# Fitting a nanobody to an acyl carrier protein

The surface this nanobody covers on a bacterial acyl carrier protein is mostly helical, mixing leucines and valines with polar and charged side chains. All structures here are computed, and every verdict on binding comes from a predicted interface score rather than a measurement.

Target sequence: MTREEIIQKVNSTLAEEFEVDESKISPEGAIKDVLSLDSLSLVDLVAVVNYTFKIKIPTEDLRKIETFNDLYDYIEQHAK

Starting nanobody: EVQLVESGGGLVQAGGSLRLFCAASGFTFSNYEDAWLRQAPGKRREWVADIYSGGTTNYADSVKDRFTISRDNAKNTVSLQMNSLKPEDTAIYFCARVEILDDYPSFSFKGLNLYWGQGTQVTVSS

Co-folded model of the target and the binder:
Amino acid sequence: MTREEIIQKVNSTLAEEFEVDESKISPEGAIKDVLSLDSLSLVDLVAVVNYTFKIKIPTEDLRKIETFNDLYDYIEQHAK
Amino acid sequence: EVQLVESGGGLVQAGGSLRLFCAASGFTFSNYEDAWLRQAPGKRREWVADIYSGGTTNYADSVKDRFTISRDNAKNTVSLQMNSLKPEDTAIYFCARVEILDDYPSFSFKGLNLYWGQGTQVTVSS
């Protein structure tokens, strides 16, 4: 997938799953703040990403992901 | 060693019941939250139910009033009582635990650990 395809897929999927307006998702946005995540909604986020892109995000890598850009970068590196 | 181990899966007729168990071991923090998820063939892993550290529970609409999540702190187990089972409930069921390293409710990916069990198969025949 191209980075643009990754961005579109991430933004549409997460906006739907967390019931957030897709227009509020920006590359610089903090994922937890934009999606209003709490500790248990993290489980949903990880599950959605793992299935959608056929990747597994270990805890150590997850701790390095703060913004949507961080997530796009991670997927681009690991889904190919 | 930190482990989550699911059990209680199996084959059951539609309309039947099963109780799943998640045995937790090796955790050092007492502040944690638990969830059950499931994955049917060819589908994404989906959230089913969760239980917060304060005891509040939430359920997916598709299982509400049929499933009950509970926690037994003395046995260090989380269970999922599944009643009125339907063929569409057929899936591998996973427990997950979020171990919270901070006591305060502010959420941070750096302030928590996420663990998954290996899963237990539930098959509901028509």

Residues are numbered sequentially along each chain, not by an antibody scheme. Each mutant is compared with the working design, the best sequence so far.

## The CDRs around target Ser39 and Leu40

Tyr52→Arg, in CDR2, leaves predicted affinity about the same and is not kept. The tyrosine hydrogen-bonds to target Asp38 and rests against it and Leu40. Arginine could in principle pair with the aspartate, but the mutant's pose is too uncertain to tell.

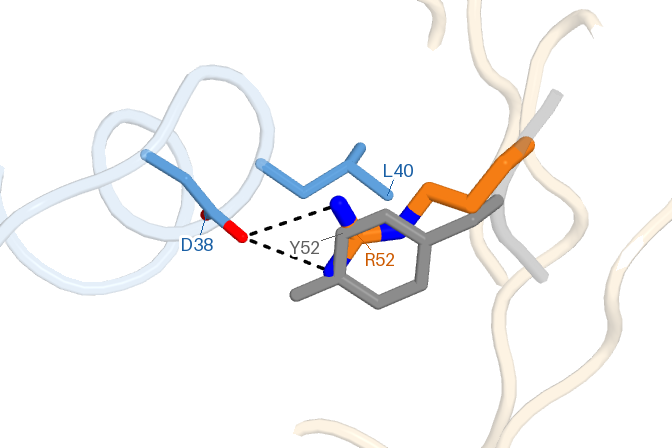
Tyr52→Arg, with the old side chain in gray, the new one in orange, and target Asp38 and Leu40 in blue. Here and below, any dashes link polar atoms that lie close in one sampled model; the text goes by what most predictions agree on, which may be fewer bonds.

Ile100→Glu, in CDR3, comes out behind in the prediction. The isoleucine only grazes target Ser39, and the mutant has no reliable model. An added negative charge may be unwelcome on this acidic target.

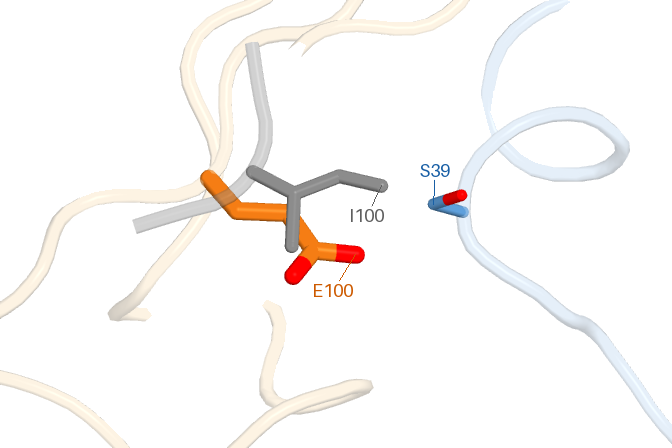
Ile100→Glu beside target Ser39.

Tyr52→Trp is predicted to bind more weakly. Tryptophan is bulkier and lacks tyrosine's hydroxyl, so it may fit poorly against target Asp38 and Leu40, though its placement is unresolved.

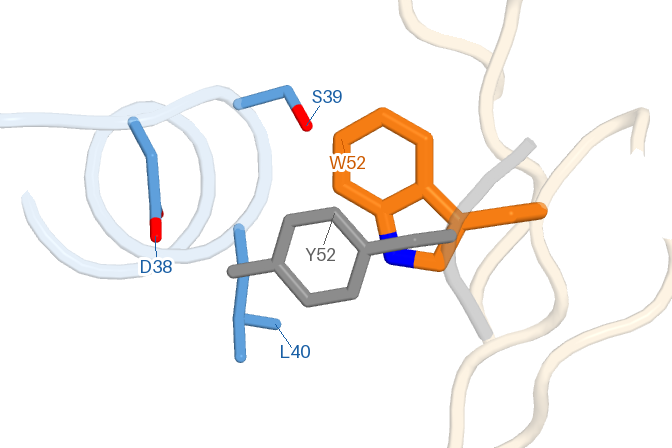
Tyr52→Trp with target Asp38, Ser39 and Leu40.

Ile51→Val, in CDR2, scores about level, and isoleucine stays. Either side chain scarcely reaches target Leu40, so the missing methyl group probably matters little.

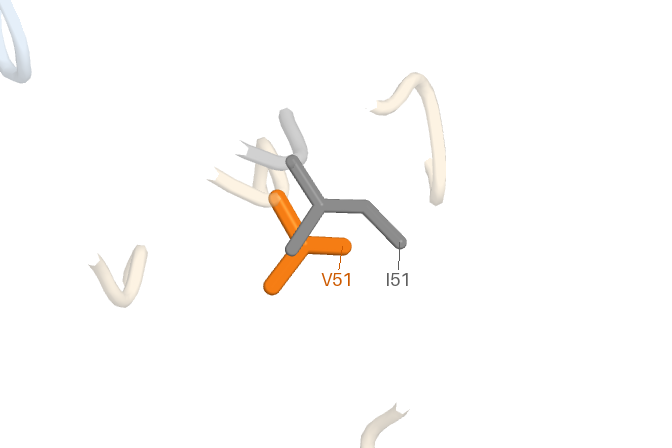
Ile51→Val, with no target residue near enough to draw.

With Asp34→Trp, in CDR1, predicted affinity decreases. The aspartate makes only glancing contact with target Leu40. A large ring may crowd its surroundings, but there is no dependable pose to check.

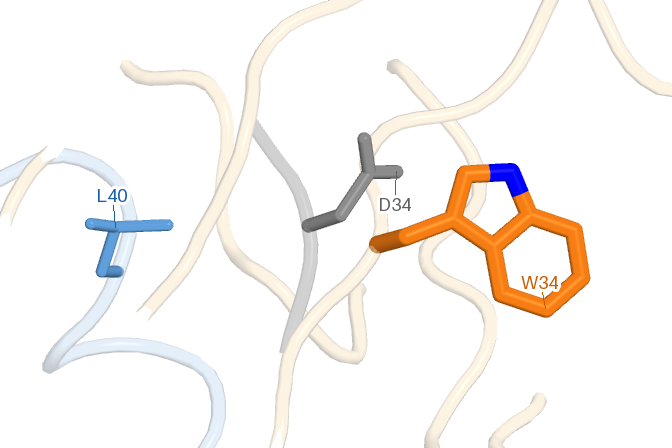
Asp34→Trp near target Leu40.

Ile100→Gln makes little difference to the score and is set aside. Its position relative to target Ser39 is uncertain. Because glutamine resembles glutamate but is neutral, the earlier loss plausibly reflects charge more than polarity.

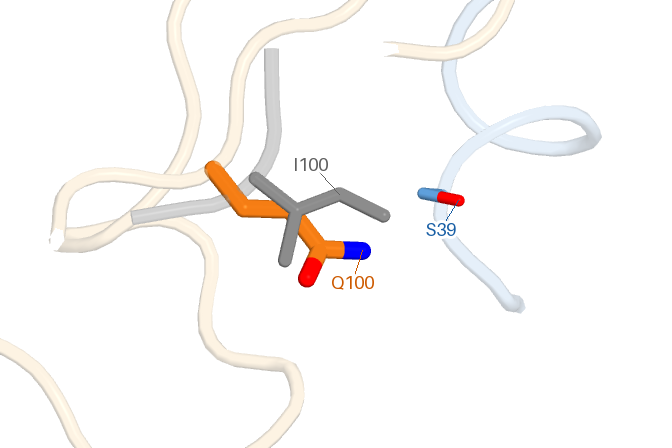
Ile100→Gln beside target Ser39.

## The base of CDR3

Leu114→Ile is inferior by the score. The leucine lies against target Val46, and its backbone hydrogen-bonds to target Thr59. Isoleucine branches closer to the backbone and might disturb either contact, although the mutant cannot be placed with confidence.

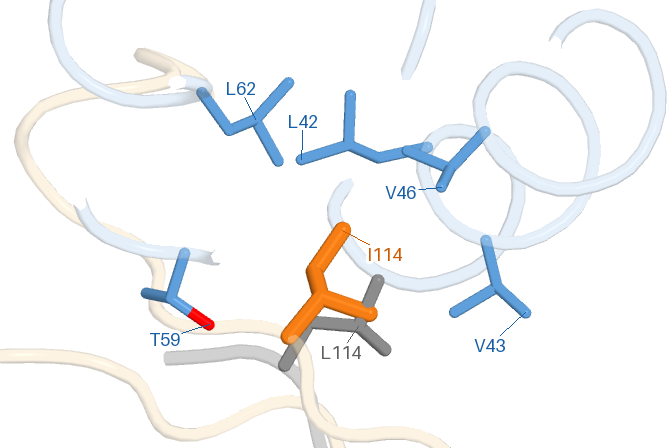
Leu114→Ile among target Leu42, Val43, Val46, Thr59 and Leu62.

## CDR1 and CDR2 opposite target Leu40

For Asp34→Glu, the prediction is weaker binding. The mutation keeps the charge but lengthens a side chain that just brushes target Leu40, and no trustworthy pose emerges. Since tryptophan also falls behind here, space may be limited.

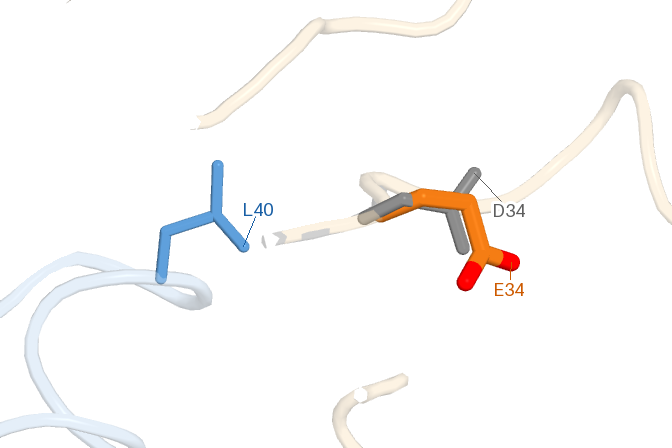
Asp34→Glu laid onto the working design's pose, near target Leu40.

With Asp50→Tyr, in CDR2, predicted affinity increases greatly, and the mutant becomes the working design. Aspartate simply rests on target Leu40, whereas tyrosine lies against both Leu40 and Ser39 and hydrogen-bonds to the serine. A ring probably suits the leucine better than a carboxylate does, while still offering a polar tip.

The neighbors adjust too. Binder Trp47 gains contact with target Leu40, and binder Tyr115 with target Thr59. Some contacts disappear, including the hydrogen bond from binder Tyr52 to target Asp38.

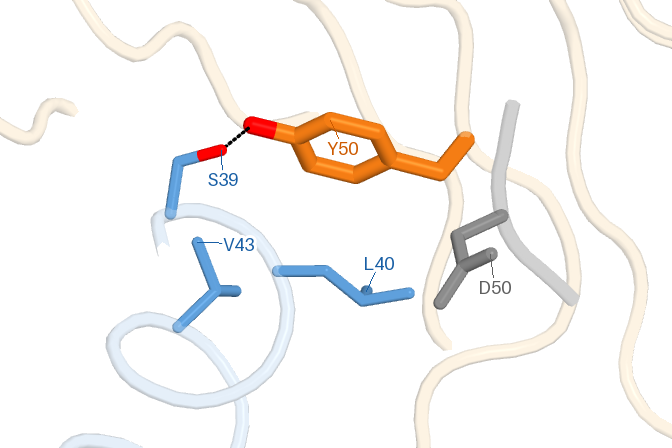
Asp50→Tyr with target Ser39, Leu40 and Val43.

## CDR3 across target Leu42 and Arg63

Phe109→Met leaves predicted affinity essentially unchanged, so phenylalanine stays. The ring touches a hydrophobic patch of target Ile31, Leu37, Leu42, Leu62 and Ile65, of which methionine retains only Leu42. The contacts do not explain why that loss costs so little.

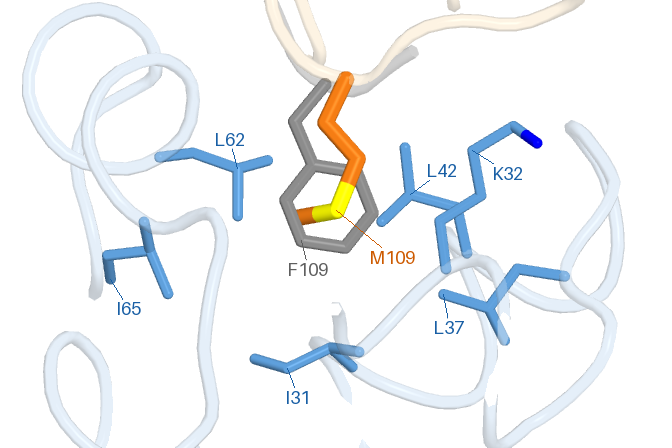
Phe109→Met with target Ile31, Lys32, Leu37, Leu42, Leu62 and Ile65.

Leu101→Glu comes out behind in the prediction. Leucine hardly meets target Arg63, while glutamate forms a salt bridge with it, and the backbone of binder Lys110 adds a hydrogen bond to the same arginine. However, binder Phe107 loses its contact with target Lys32 as binder Phe109 gains one. The salt bridge may not repay that rearrangement and the cost of taking charges out of water.

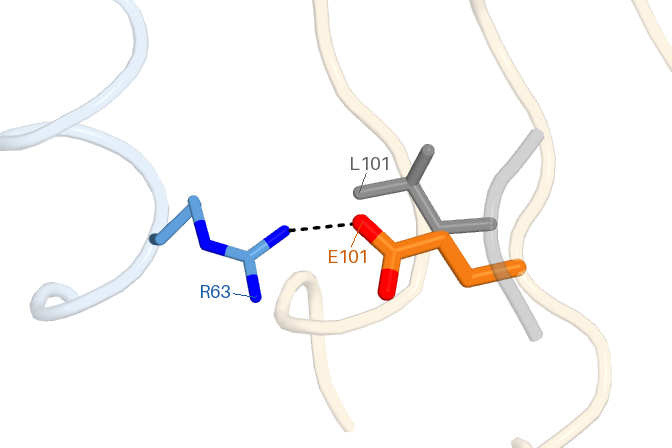
Leu101→Glu beside target Arg63.

Leu112→Val is predicted to bind more tightly and is carried forward. Leucine presses on target Leu42, whereas the shorter valine only skims target Leu42, Thr59 and Arg63. Meanwhile, binder Phe109 picks up target Lys32 and Leu45. The benefit may therefore be indirect, with a smaller residue letting the loop settle.

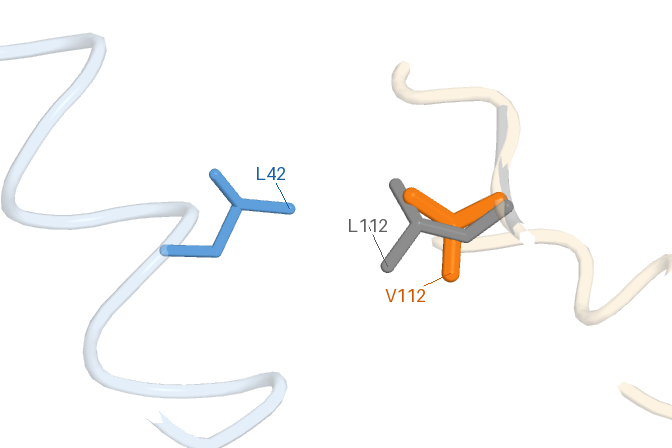
Leu112→Val next to target Leu42.

Phe109→Met, now made alongside binder Val112, is superior by the score and joins the working design. Methionine keeps the ring's contacts with target Ile31, Lys32 and Leu42, gives up Leu37, Leu45 and Leu62, and adds Ile65. The same mutation is neutral with leucine at binder position 112, so valine plausibly lets the flexible chain reach further across the patch. A mutation's value can depend on its neighbors.

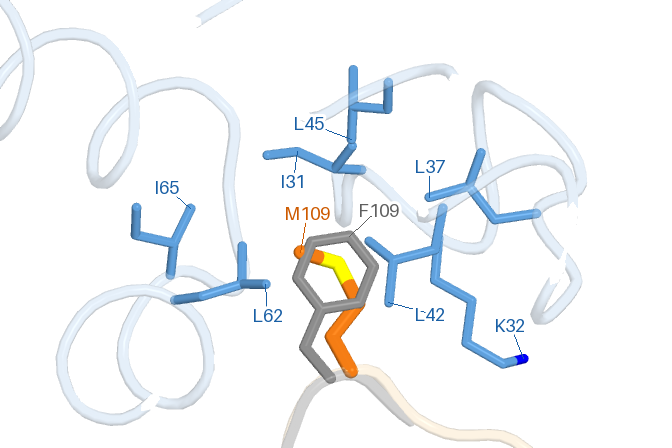
Phe109→Met among target Ile31, Lys32, Leu37, Leu42, Leu45, Leu62 and Ile65.

## CDR2 and CDR3 at target Ser39

Under the reversion Tyr50→Asp, predicted affinity decreases sharply. Aspartate still touches target Leu40 but loses the packing and hydrogen bond at target Ser39. Farther away, framework Arg44 loses its salt bridge to target Asp44, and framework Gly42 its backbone hydrogen bond to target Tyr51. New contacts from binder Glu33, Tyr52 and Val98 do not compensate, suggesting that Tyr50 helps seat the whole nanobody.

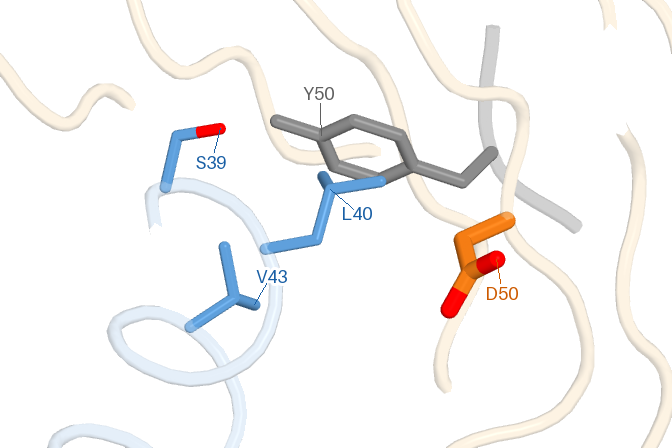
Tyr50→Asp with target Ser39, Leu40 and Val43.

Phe107→Tyr, in CDR3, is predicted to bind far more weakly. Phenylalanine spans target Lys32, Leu37, Asp38, Ser39 and Leu42, but tyrosine holds only Asp38 and Ser39. The added hydroxyl probably fits badly near the leucines and displaces the ring. A salt bridge gained between binder Lys110 and target Glu66 does not rescue the mutant.

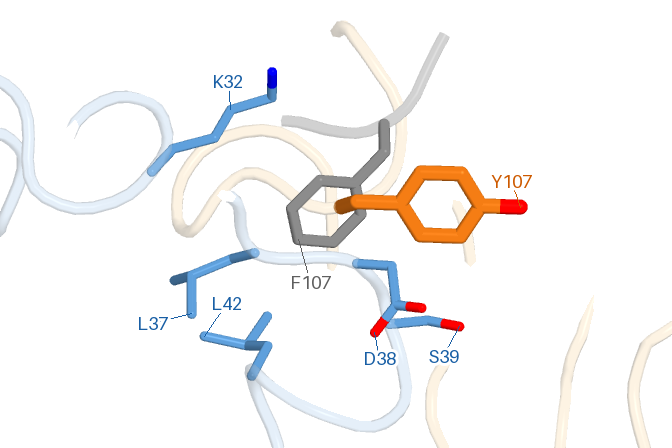
Phe107→Tyr with target Lys32, Leu37, Asp38, Ser39 and Leu42.

## The edge at target Arg63

Leu101→Ile scores about even with the working design and is not adopted. In this background the leucine leans on target Arg63. Isoleucine largely withdraws from it, while binder Met109 gains target Leu37, and these small shifts may offset each other.

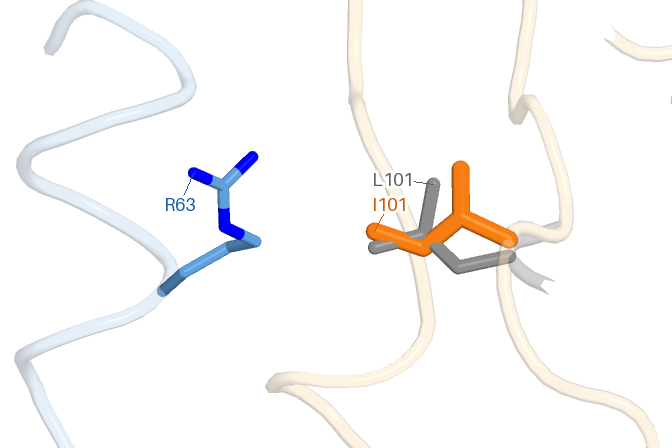
Leu101→Ile beside target Arg63.

## The whole interface

The best design carries Asp50→Tyr + Phe109→Met + Leu112→Val and is predicted to bind far more tightly than the starting nanobody, with a confidently modelled interface.

Final sequence: EVQLVESGGGLVQAGGSLRLFCAASGFTFSNYEDAWLRQAPGKRREWVAYIYSGGTTNYADSVKDRFTISRDNAKNTVSLQMNSLKPEDTAIYFCARVEILDDYPSFSMKGVNLYWGQGTQVTVSS

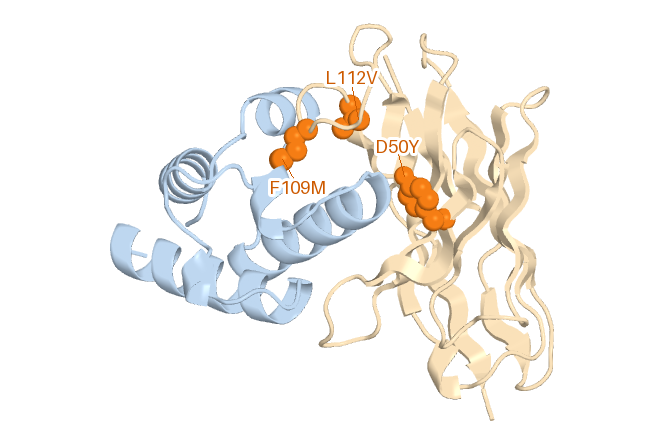
The final complex, with the target in pale blue, the binder in pale orange and the mutated side chains as orange spheres.

The predictions favor a binder that covers the target's Ser39, Leu40 and Leu42 with well-fitted, largely nonpolar side chains. The clearest preferences are tyrosine at binder position 50, combining packing with a hydrogen bond, and phenylalanine at 107, reaching the target's leucines. A small valine is favored at 112 and, with it in place, a flexible methionine at 109. Around them, binder Leu114 and Trp116 cover target Val43 and Val46, and framework Arg44 pairs with target Glu17 and Asp44, though among these only Leu114 is tested.

In the binder, the predictions argue against aspartate at 50, a hydroxyl on the ring at 107, isoleucine at 114, tryptophan at 52, the larger residues tried at 34, and glutamate at 100 or 101, even where it forms a salt bridge.